# A nanobody against a cyclic nucleotide-binding domain

The surface covered by this nanobody was a patch of β-strands with a helix and loops along its edge, mixing exposed hydrophobic side chains with charged ones. It belonged to our target, a cyclic nucleotide-binding domain-containing protein from Alphaproteobacteria. All the structures and outcomes we will see were computed, and none was checked at the bench.

Target sequence: MLLVNSYRLHQMLQLVRDVKKSVNSDLSMEWLKPFMTERQCAAGEILFYKDEKAEDMLYIVSGRFKLVESGIVLPVGAIVGELGMLSPSNMRTQTLECVEAGLVLSVSYSKVEELYVQNPAFGFYFLRLSSARLFQNLETLQQQLNQQMASTAAPKPA

Starting nanobody: EVQLQASGGGLVQAGGSLRLSCAASRSISSFINMGWYRQAPGKQRELVASILDSGSTHYPDSVKGRFAISRDNAENTVYLQMNSLKPEDTAVYYCNTLNFQLDEFWGQGTQVTVSS

A model of the two together, with the target as the first chain:
């Protein structure tokens, strides 16, 4: 089980690198940025809670942010909440906390849907952008898992 | 690839001023955000100023009103004007950028020391 999951994560991380190389010049926030709202966040501020209805996604521009339940610290450039748009319930799966003051950019799910209807090429651009960032997040989780396994390896049973 | 060169640090007495510069190897119009962070010994790096491609600026409460970020597109340079400096502002200051592909780049640090 654990070995099979690690192999699949490694394959996905390799795909992320390949996708980033093949489409890097096309992955740009320029199309989306004009429709985003700036939000200054203070240290200690909760941007959303687990189990809230999700209506927007956030892009971390500066500062430091954490997913409280998992303890994962998100890097600058990370996308948060994109999967809520794709889920049937549209619910936040974790709580997002601002750890050090910073800035996020927000775009509503309804605006993303509107842009897709107006221009189907936006849909493909958005899918590629969101997928690339999601695979980056998986790469980060794989690295953290590998570090934990290296530091906590159990003795082999006799 | 983006190179960022931070400069302008030094030793200053409390209440004094310093101006930091961050020169970029590419046009700064290609960045969604440029910012300044600082890291004191034993502490985590923290944001002290941010300027978006729109010109919007953002500061944490600890420096608001004392620090001002600005940009000069013709010189490909971002500045941090630091006024009313306190010993608590002592740190290595780093500039960084975020491009429209959400790639982050960091410059080398410049030491700022504020004596009491």
């Amino acid at each position: 089980m654990l070995l099979v999951n690690s192999y699949r994560l490694h394959q996905m991380l390799q795909l992320v690198r390949d996708v980033k190389k093949s489409v890097n010049s096309d992955l740009s926030m320029e199309w989306l940025k004009p429709f985003m709202t700036e939000r200054q966040c203070a240290a200690g501020e909760i941007l959303f809670y687990k189990d809230e209805k999700a209506e927007d996604m956030l892009y971390i521009v500066s500062g430091r942010f954490k997913l409280v339940e998992s303890g994962i610290v998100l890097p600058v450039g990370a996308i948060v909440g994109e999967l809520g748009m794709l889920s049937p319930s549209n619910m936040r799966t974790q709580t997002l906390e601002c750890v050090e003051a910073g800035l996020v950019l927000s775009v509503s799910y309804s605006k993303v849907e509107e842009l897709y209807v107006q221009n189907p090429a936006f849909g493909f651009y958005f899918l590629r952008l969101s997928s690339a960032r999601l695979f980056q997040n998986l790469e980060t989780l794989q690295q953290q898992l590998n570090q934990q396994m290296a530091s906590t390896a159990a003795p082999k049973p006799a | 690839e983006v190179q960022l060169q931070a400069s302008g640090g030094g030793l200053v007495q409390a209440g004094g001023s310093l101006r930091l510069s961050c020169a970029a190897s590419r046009s700064i119009s290609s960045f969604i955000n440029m910012g300044w962070y600082r890291q004191a010994p034993g502490k985590q790096r923290e944001l002290v100023a941010s300027i978006l491609d729109s010109g919007s600026t953002h500061y944490p409460d600890s420096v608001k009103g004392r620090f001002a970020i600005s940009r000069d597109n013709a010189e490909n340079t971002v500045y941090l004007q630091m006024n009313s400096l306190k010993p608590e502002d002592t740190a290595v200051y780093y500039c960084n950028t975020l491009n429209f592909q959400l790639d982050e780049f960091w410059g080398q640090g410049t030491q700022v020391t504020v004596s009491s």

Numbering runs sequentially along each chain, without an antibody scheme. At the outset, the binder's CDR1 rested on target Lys33 and Val61, CDR2 met Lys33, Glu38, Gln40 and Leu103, and CDR3 stretched from Met29 to Val76. A script chose the replacements, always in the binder, and each trial was compared with the template, meaning the best design up to then.

## Trial 1: positions 33, 59 and 98

The model said that Asn33→Phe/Tyr59→Lys/Leu98→Phe greatly weakened the interface. Binder Asn33 and Leu98 had both rested on target Val61, while binder Tyr59 only grazed Gln40. The variant could not be placed reliably. Two new rings may have crowded Val61, but no replacement could be blamed individually.

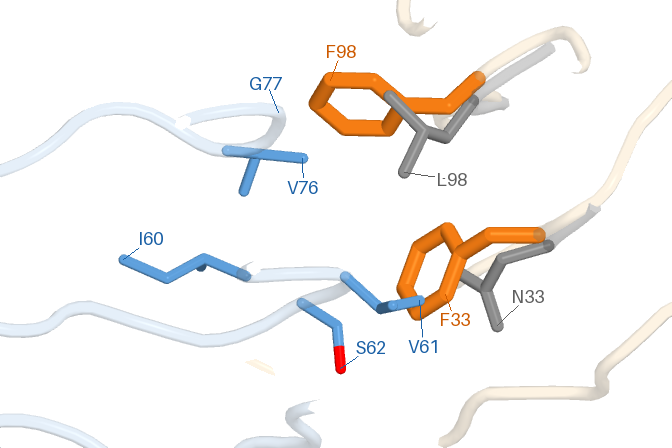
Leu98→Phe and Asn33→Phe laid onto the earlier pose near target Val61 and Val76, with old side chains gray, new ones orange and target residues blue. In every panel, a dashed line is a polar contact in that particular model; some don't hold up in repeat predictions, and the text doesn't count them.

## Trial 2: position 54

Judged against the template, Ser54→Tyr diminished predicted binding. The serine had hydrogen-bonded to target Glu38, and with tyrosine the pose became uncertain. Both carry a hydroxyl, but tyrosine probably held it too far out to serve the same carboxylate.

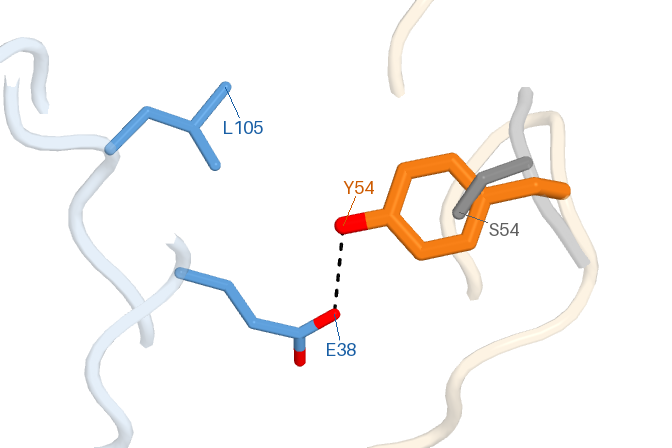
Ser54→Tyr beside target Glu38 and Leu105.

## Trial 3: position 98

Bearing Leu98→Ile, the binder was expected to bind much less strongly. Leucine had lain against target Val61 and Val76, and its isomer gave no dependable pose. Isoleucine is just as hydrophobic but branches nearer the backbone, so shape seemed to matter here.

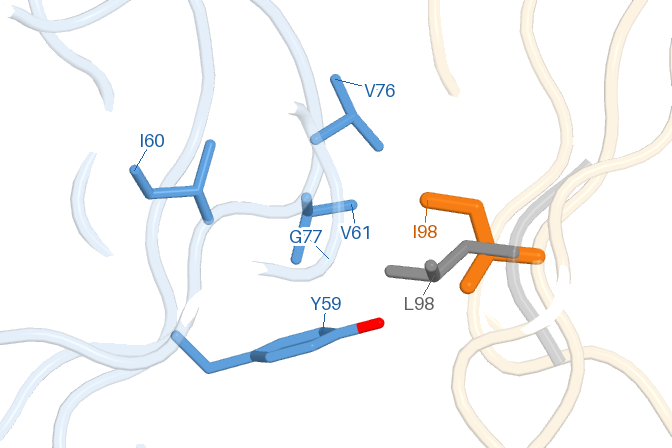
Leu98→Ile near target Val61, Val76 and Gly77.

## Trial 4: position 53

In the model, Asp53→Arg severely weakened the interface. Aspartate had formed a salt bridge with target Lys33, whereas the arginine variant found no convincing placement. A positive charge facing that lysine plausibly repelled it.

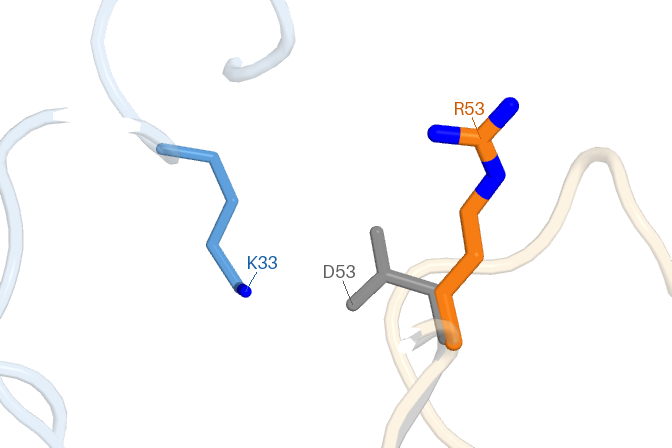
Asp53→Arg laid onto the earlier pose next to target Lys33.

## Trial 5: positions 32, 53 and 103

Relative to the template, Ile32→Leu/Asp53→Ser/Asp103→Glu sharply reduced predicted binding. Binder Ile32 and Asp53 had both engaged target Lys33, while Asp103 had no lasting partner. No trustworthy pose emerged. Serine could neither pair charges with the lysine nor cover much of it, though this trial could not separate the three effects.

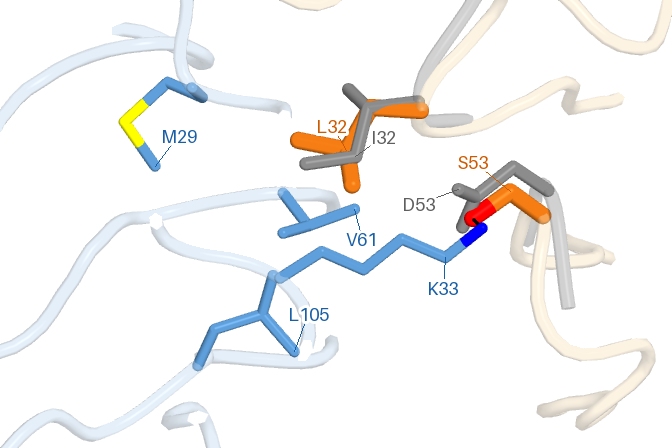
Ile32→Leu and Asp53→Ser near target Met29, Lys33 and Leu105.

## Trial 6: position 32

With Ile32→Leu alone, the binder was predicted to bind more strongly. Isoleucine had touched only target Lys33; leucine also reached Met29 and Leu105, although binder Phe100 let go of Lys33. Branching farther from the backbone apparently let it join two more hydrophobic neighbours. This became the template, and suspicion for trial 5 shifted toward the other two replacements.

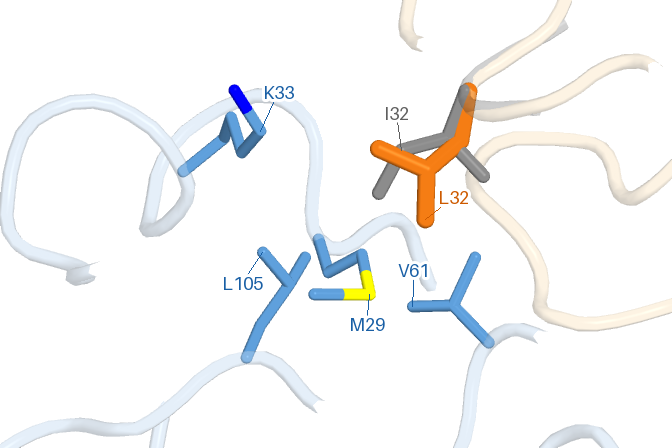
Ile32→Leu among target Met29, Lys33, Val61 and Leu105.

## Trial 7: positions 53, 59 and 100

According to the model, Asp53→Tyr/Tyr59→Ile/Phe100→Tyr left the interface about as strong as before. Binder Tyr53 traded the salt bridge for packing against target Lys33 and a hydrogen bond to its backbone. Tyr100 kept the phenylalanine's contacts and added Lys33, while Ile59 lost a backbone bond to target Gln40, which binder Thr57 now supplied. Framework bonds to target Gly63 and Arg64 disappeared too. Gains and losses seemed to cancel, and the template stayed.

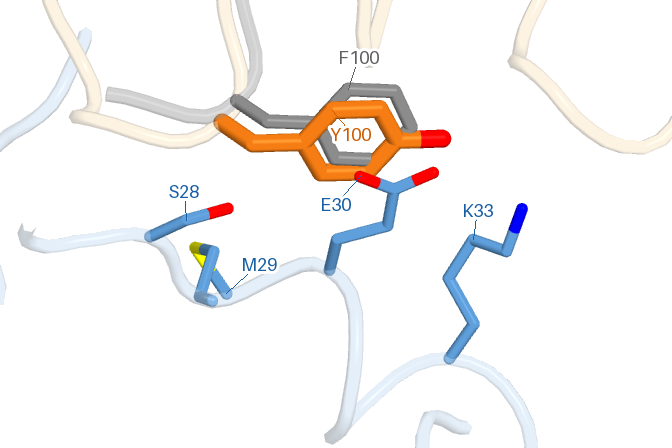
Phe100→Tyr beside target Met29, Glu30 and Lys33.

## Trial 8: positions 33, 98 and 100

Compared with the template, Asn33→Gly/Leu98→Tyr/Phe100→Arg lowered predicted binding drastically. The original residues had covered target Val61, Val76, Met29 and Glu30, and the variant had no settled position. Removing a side chain, enlarging the leucine or swapping a ring for a charge could each have spoiled that packing.

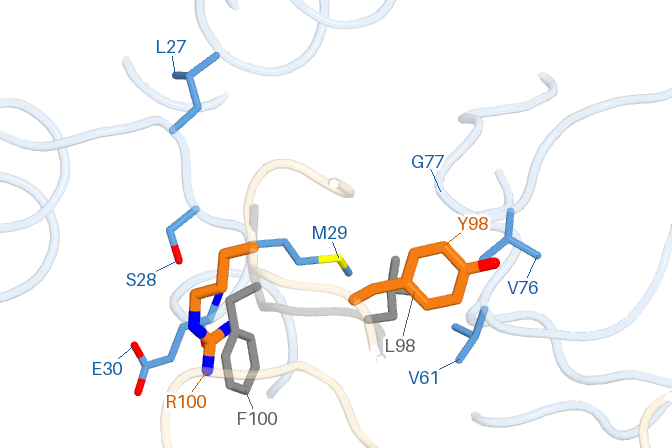
Phe100→Arg and Leu98→Tyr laid onto the earlier pose near target Met29, Glu30, Val61 and Val76.

## Trial 9: positions 32, 98 and 102

Carrying Leu32→Phe/Leu98→Lys/Leu102→Ala, the binder was expected to bind far more weakly. These leucines had covered much of the target's hydrophobic patch, including Met29, Tyr59, Val61 and Leu105. The model could not locate the variant with confidence. A charge against the valines was one suspect, alongside extra bulk at 32 and a gap at 102.

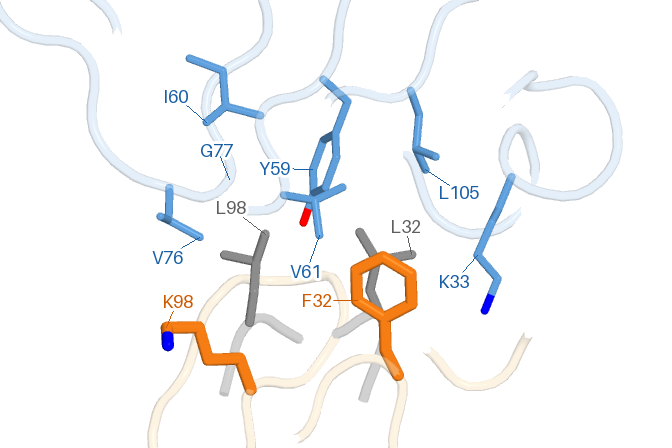
Leu32→Phe and Leu98→Lys near target Lys33, Val61, Val76 and Leu105.

## Trial 10: position 58

The model indicated that His58→Val strengthened the interface. Histidine had hydrogen-bonded to target Glu38 and Gln40. Valine gave up those bonds, kept the packing against Gln40 and Leu103, and added Ala101 and Gly102. Elsewhere, bonds to target Gly63 and Arg64 gave way to bonds from binder Ser50 to target Ser62 and from binder Leu47 to target Glu100. A compact nonpolar side chain probably seated better on these strands, and this became the template.

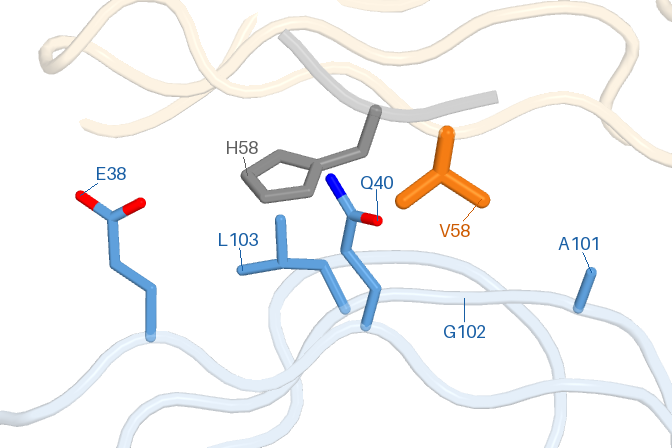
His58→Val among target Glu38, Gln40, Ala101, Gly102 and Leu103.

## Trial 11: position 53

Judged against that template, Asp53→Tyr made essentially no difference to predicted binding. Aspartate had paired with target Lys33 but also sat near the like-charged Glu38. Tyrosine lay along the lysine and bonded to its backbone, while binder Leu32 lost touch with it. Packing and relief from repulsion apparently made up for the salt bridge. The template was unchanged.

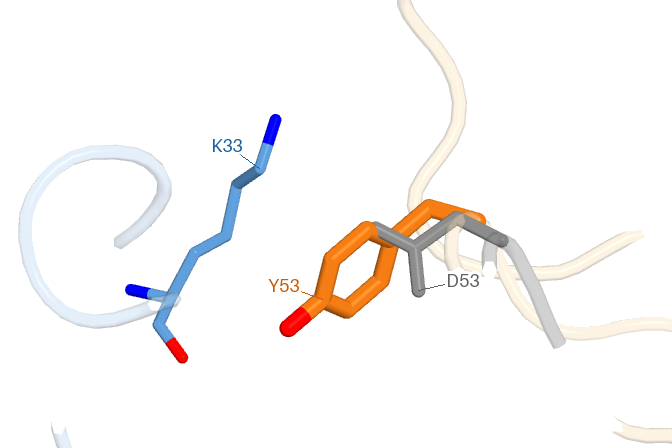
Asp53→Tyr beside target Lys33.

## Trial 12: position 100

Bearing Phe100→Tyr, the binder was predicted to bind with much the same strength. Both rings rested on target Met29 and Glu30, and both residues bonded backbone to backbone with Met29. The tyrosine lost contact with Lys33, and its hydroxyl found no partner. The template again stayed.

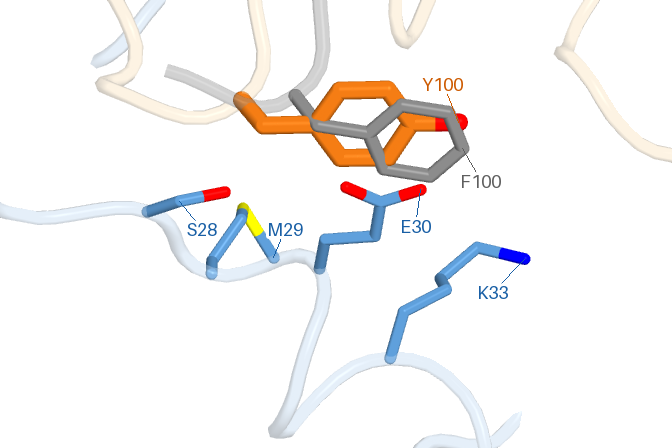
Phe100→Tyr near target Ser28, Met29, Glu30 and Lys33.

## Trial 13: positions 53, 100 and 103

In the model, Asp53→Tyr/Phe100→Tyr/Asp103→Gln strengthened the interface. Both tyrosines now leaned on target Lys33, and Tyr100 also hydrogen-bonded to it. The salt bridge was gone, as was the close approach of Asp53 to target Glu38. Binder position 103 had no steady contact before or after. Each tyrosine had been neutral alone, so the gain could have come from their pairing, from the charge removed at 103, or both. All three entered the template.

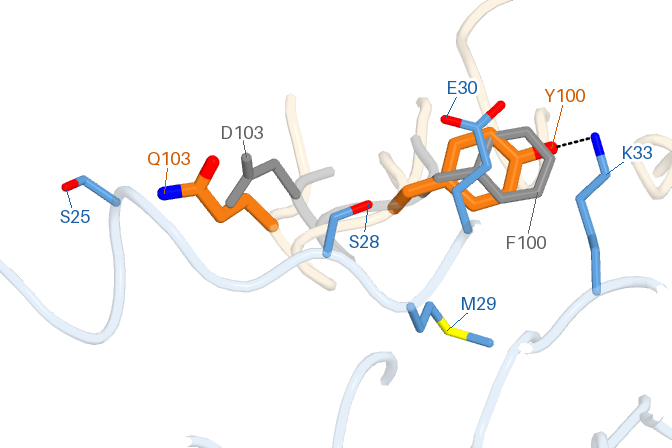
Phe100→Tyr and Asp103→Gln near target Ser25, Met29, Glu30 and Lys33.

## Trial 14: positions 52, 53 and 54

Set against the template, Leu52→Phe/Tyr53→Phe/Ser54→Thr greatly diminished predicted binding. This stretch had packed against target Lys33, Glu38, Leu103 and Leu105, with Ser54 hydrogen-bonded to Glu38. Each replacement looked conservative, yet together they left the pose unresolved. Added bulk at 52 or 54 may have unseated the loop.

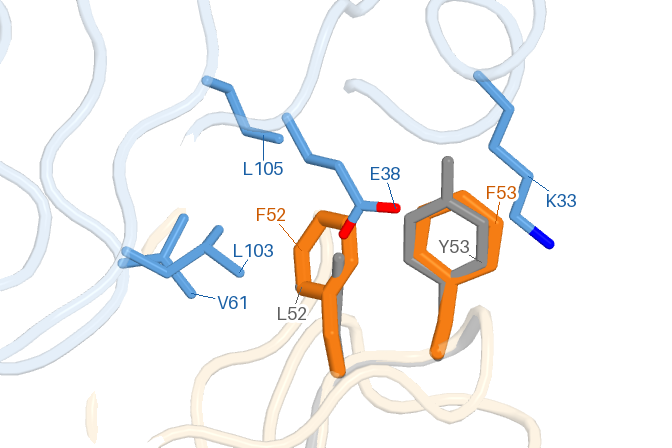
Leu52→Phe and Tyr53→Phe near target Lys33, Glu38, Leu103 and Leu105.

## Trial 15: positions 58, 100 and 102

With Val58→Tyr/Tyr100→Phe/Leu102→Phe, the binder was expected to bind much less tightly, and no credible pose was found. Phenylalanine at 100 could not hydrogen-bond to target Lys33, but earlier templates had tolerated it. The likelier trouble lay in the new rings, where Val58 had fitted against target Gly102 and Leu102 against target Gly77 and Ile79.

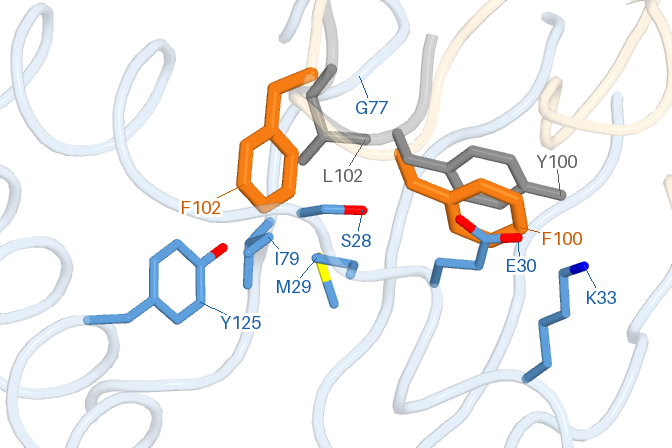
Tyr100→Phe and Leu102→Phe near target Met29, Lys33, Gly77 and Ile79.

## Trial 16: position 57

The model said that Thr57→Ile left the interface essentially intact. Both residues bonded to target Gln40 through their own backbone, which presumably made the side chain unimportant. The template kept its threonine.

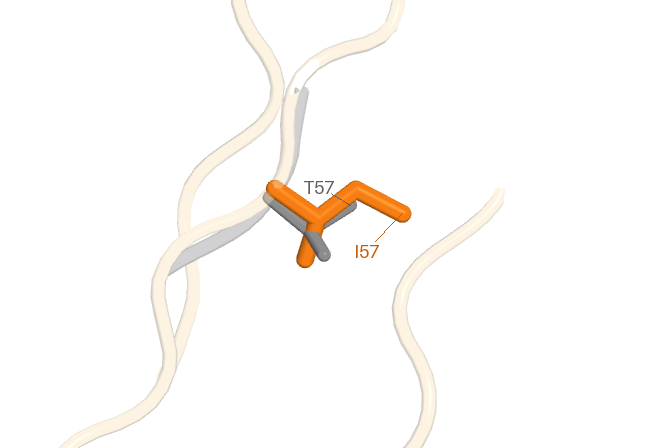
Thr57→Ile, with no target residue close enough to be drawn.

## Trial 17: position 52

Relative to the template, Leu52→Asn cut predicted binding steeply. Leucine had nestled against target Glu38, Leu103 and Leu105, and the asparagine variant could not be positioned with any assurance. The two are similar in size, so the likely cost was a polar amide facing two leucines.

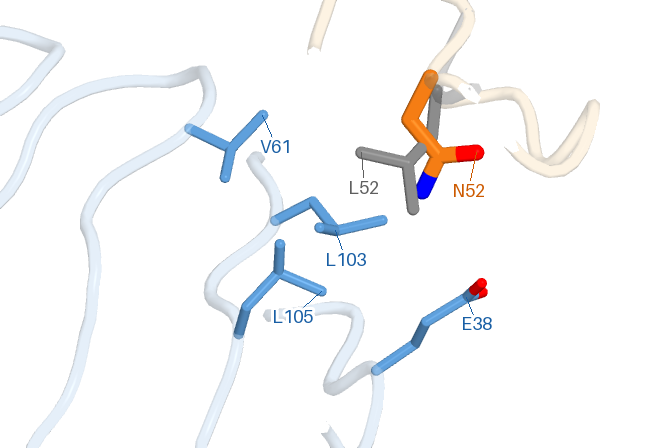
Leu52→Asn laid onto the earlier pose near target Glu38, Leu103 and Leu105.

## Trial 18: positions 33, 53 and 58

Bearing Asn33→Leu/Tyr53→Asp/Val58→Phe, the binder was predicted to bind far less strongly. Its contacts at these positions, with target Val61, Lys33 and the strand around Gly102, gave way to an uncertain pose. Aspartate had served at 53 before, which pointed tentatively to leucine at 33 or the ring at 58.

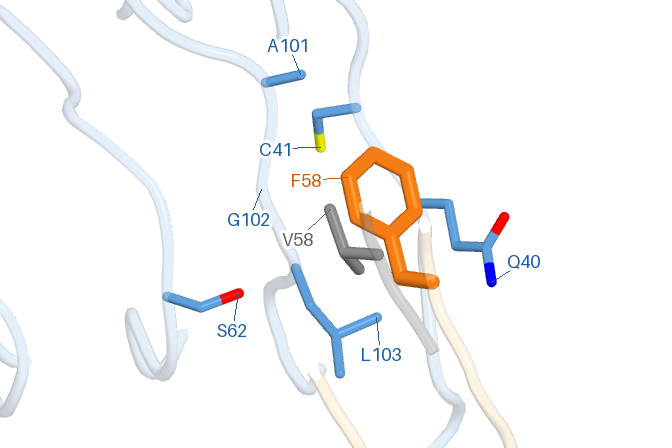
Val58→Phe near target Gln40, Ala101, Gly102 and Leu103.

## What this target wants

The best design came from trial 13 and carried Ile32→Leu/Asp53→Tyr/His58→Val/Phe100→Tyr/Asp103→Gln. Its predicted binding was far better than that of the starting nanobody, although the modelled interface was only moderately confident.

Final nanobody: EVQLQASGGGLVQAGGSLRLSCAASRSISSFLNMGWYRQAPGKQRELVASILYSGSTVYPDSVKGRFAISRDNAENTVYLQMNSLKPEDTAVYYCNTLNYQLQEFWGQGTQVTVSS

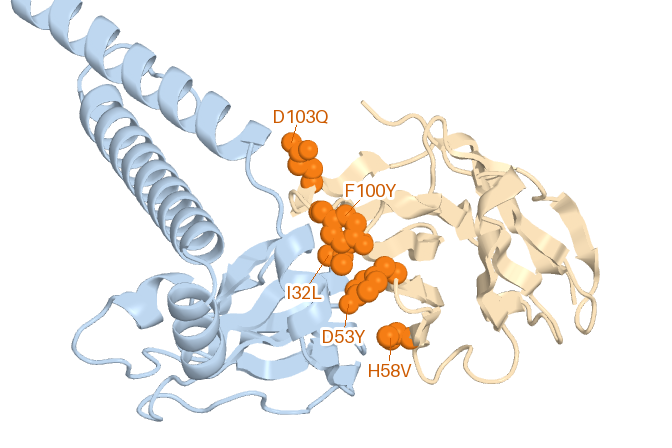
The final complex, with the target pale blue, the binder pale orange and the side chains that differ from the start as orange spheres.

The predictions favored well-fitted aliphatic side chains over the target's hydrophobic patches. That meant binder Leu32 against Met29 and Leu105, Leu52 against Leu103 and Leu105, Val58 against Ala101 through Leu103, and Leu98 against Val61 and Val76. Binder Asn33 on Val61 and Leu102 near Gly77 also sat in the interface, but were only ever replaced in groups.

Around that core, the predictions favored small hydroxyl residues facing target Glu38, as binder Ser54 and Ser56 did, and an aromatic residue at 100 with its backbone bonded to target Met29. Target Lys33 accepted aspartate or tyrosine at 53, and the best result came with tyrosines at 53 and 100 together with glutamine at 103. Position 57 accepted either side chain tried.

The clearest things to avoid, by these predictions, were a positive charge at 53, a polar amide at 52, a bulky ring at 54 and even the change to isoleucine at 98. Every variant that put phenylalanine or tyrosine at 32, 33, 52, 58, 98 or 102 also fared badly, though always in company with other replacements.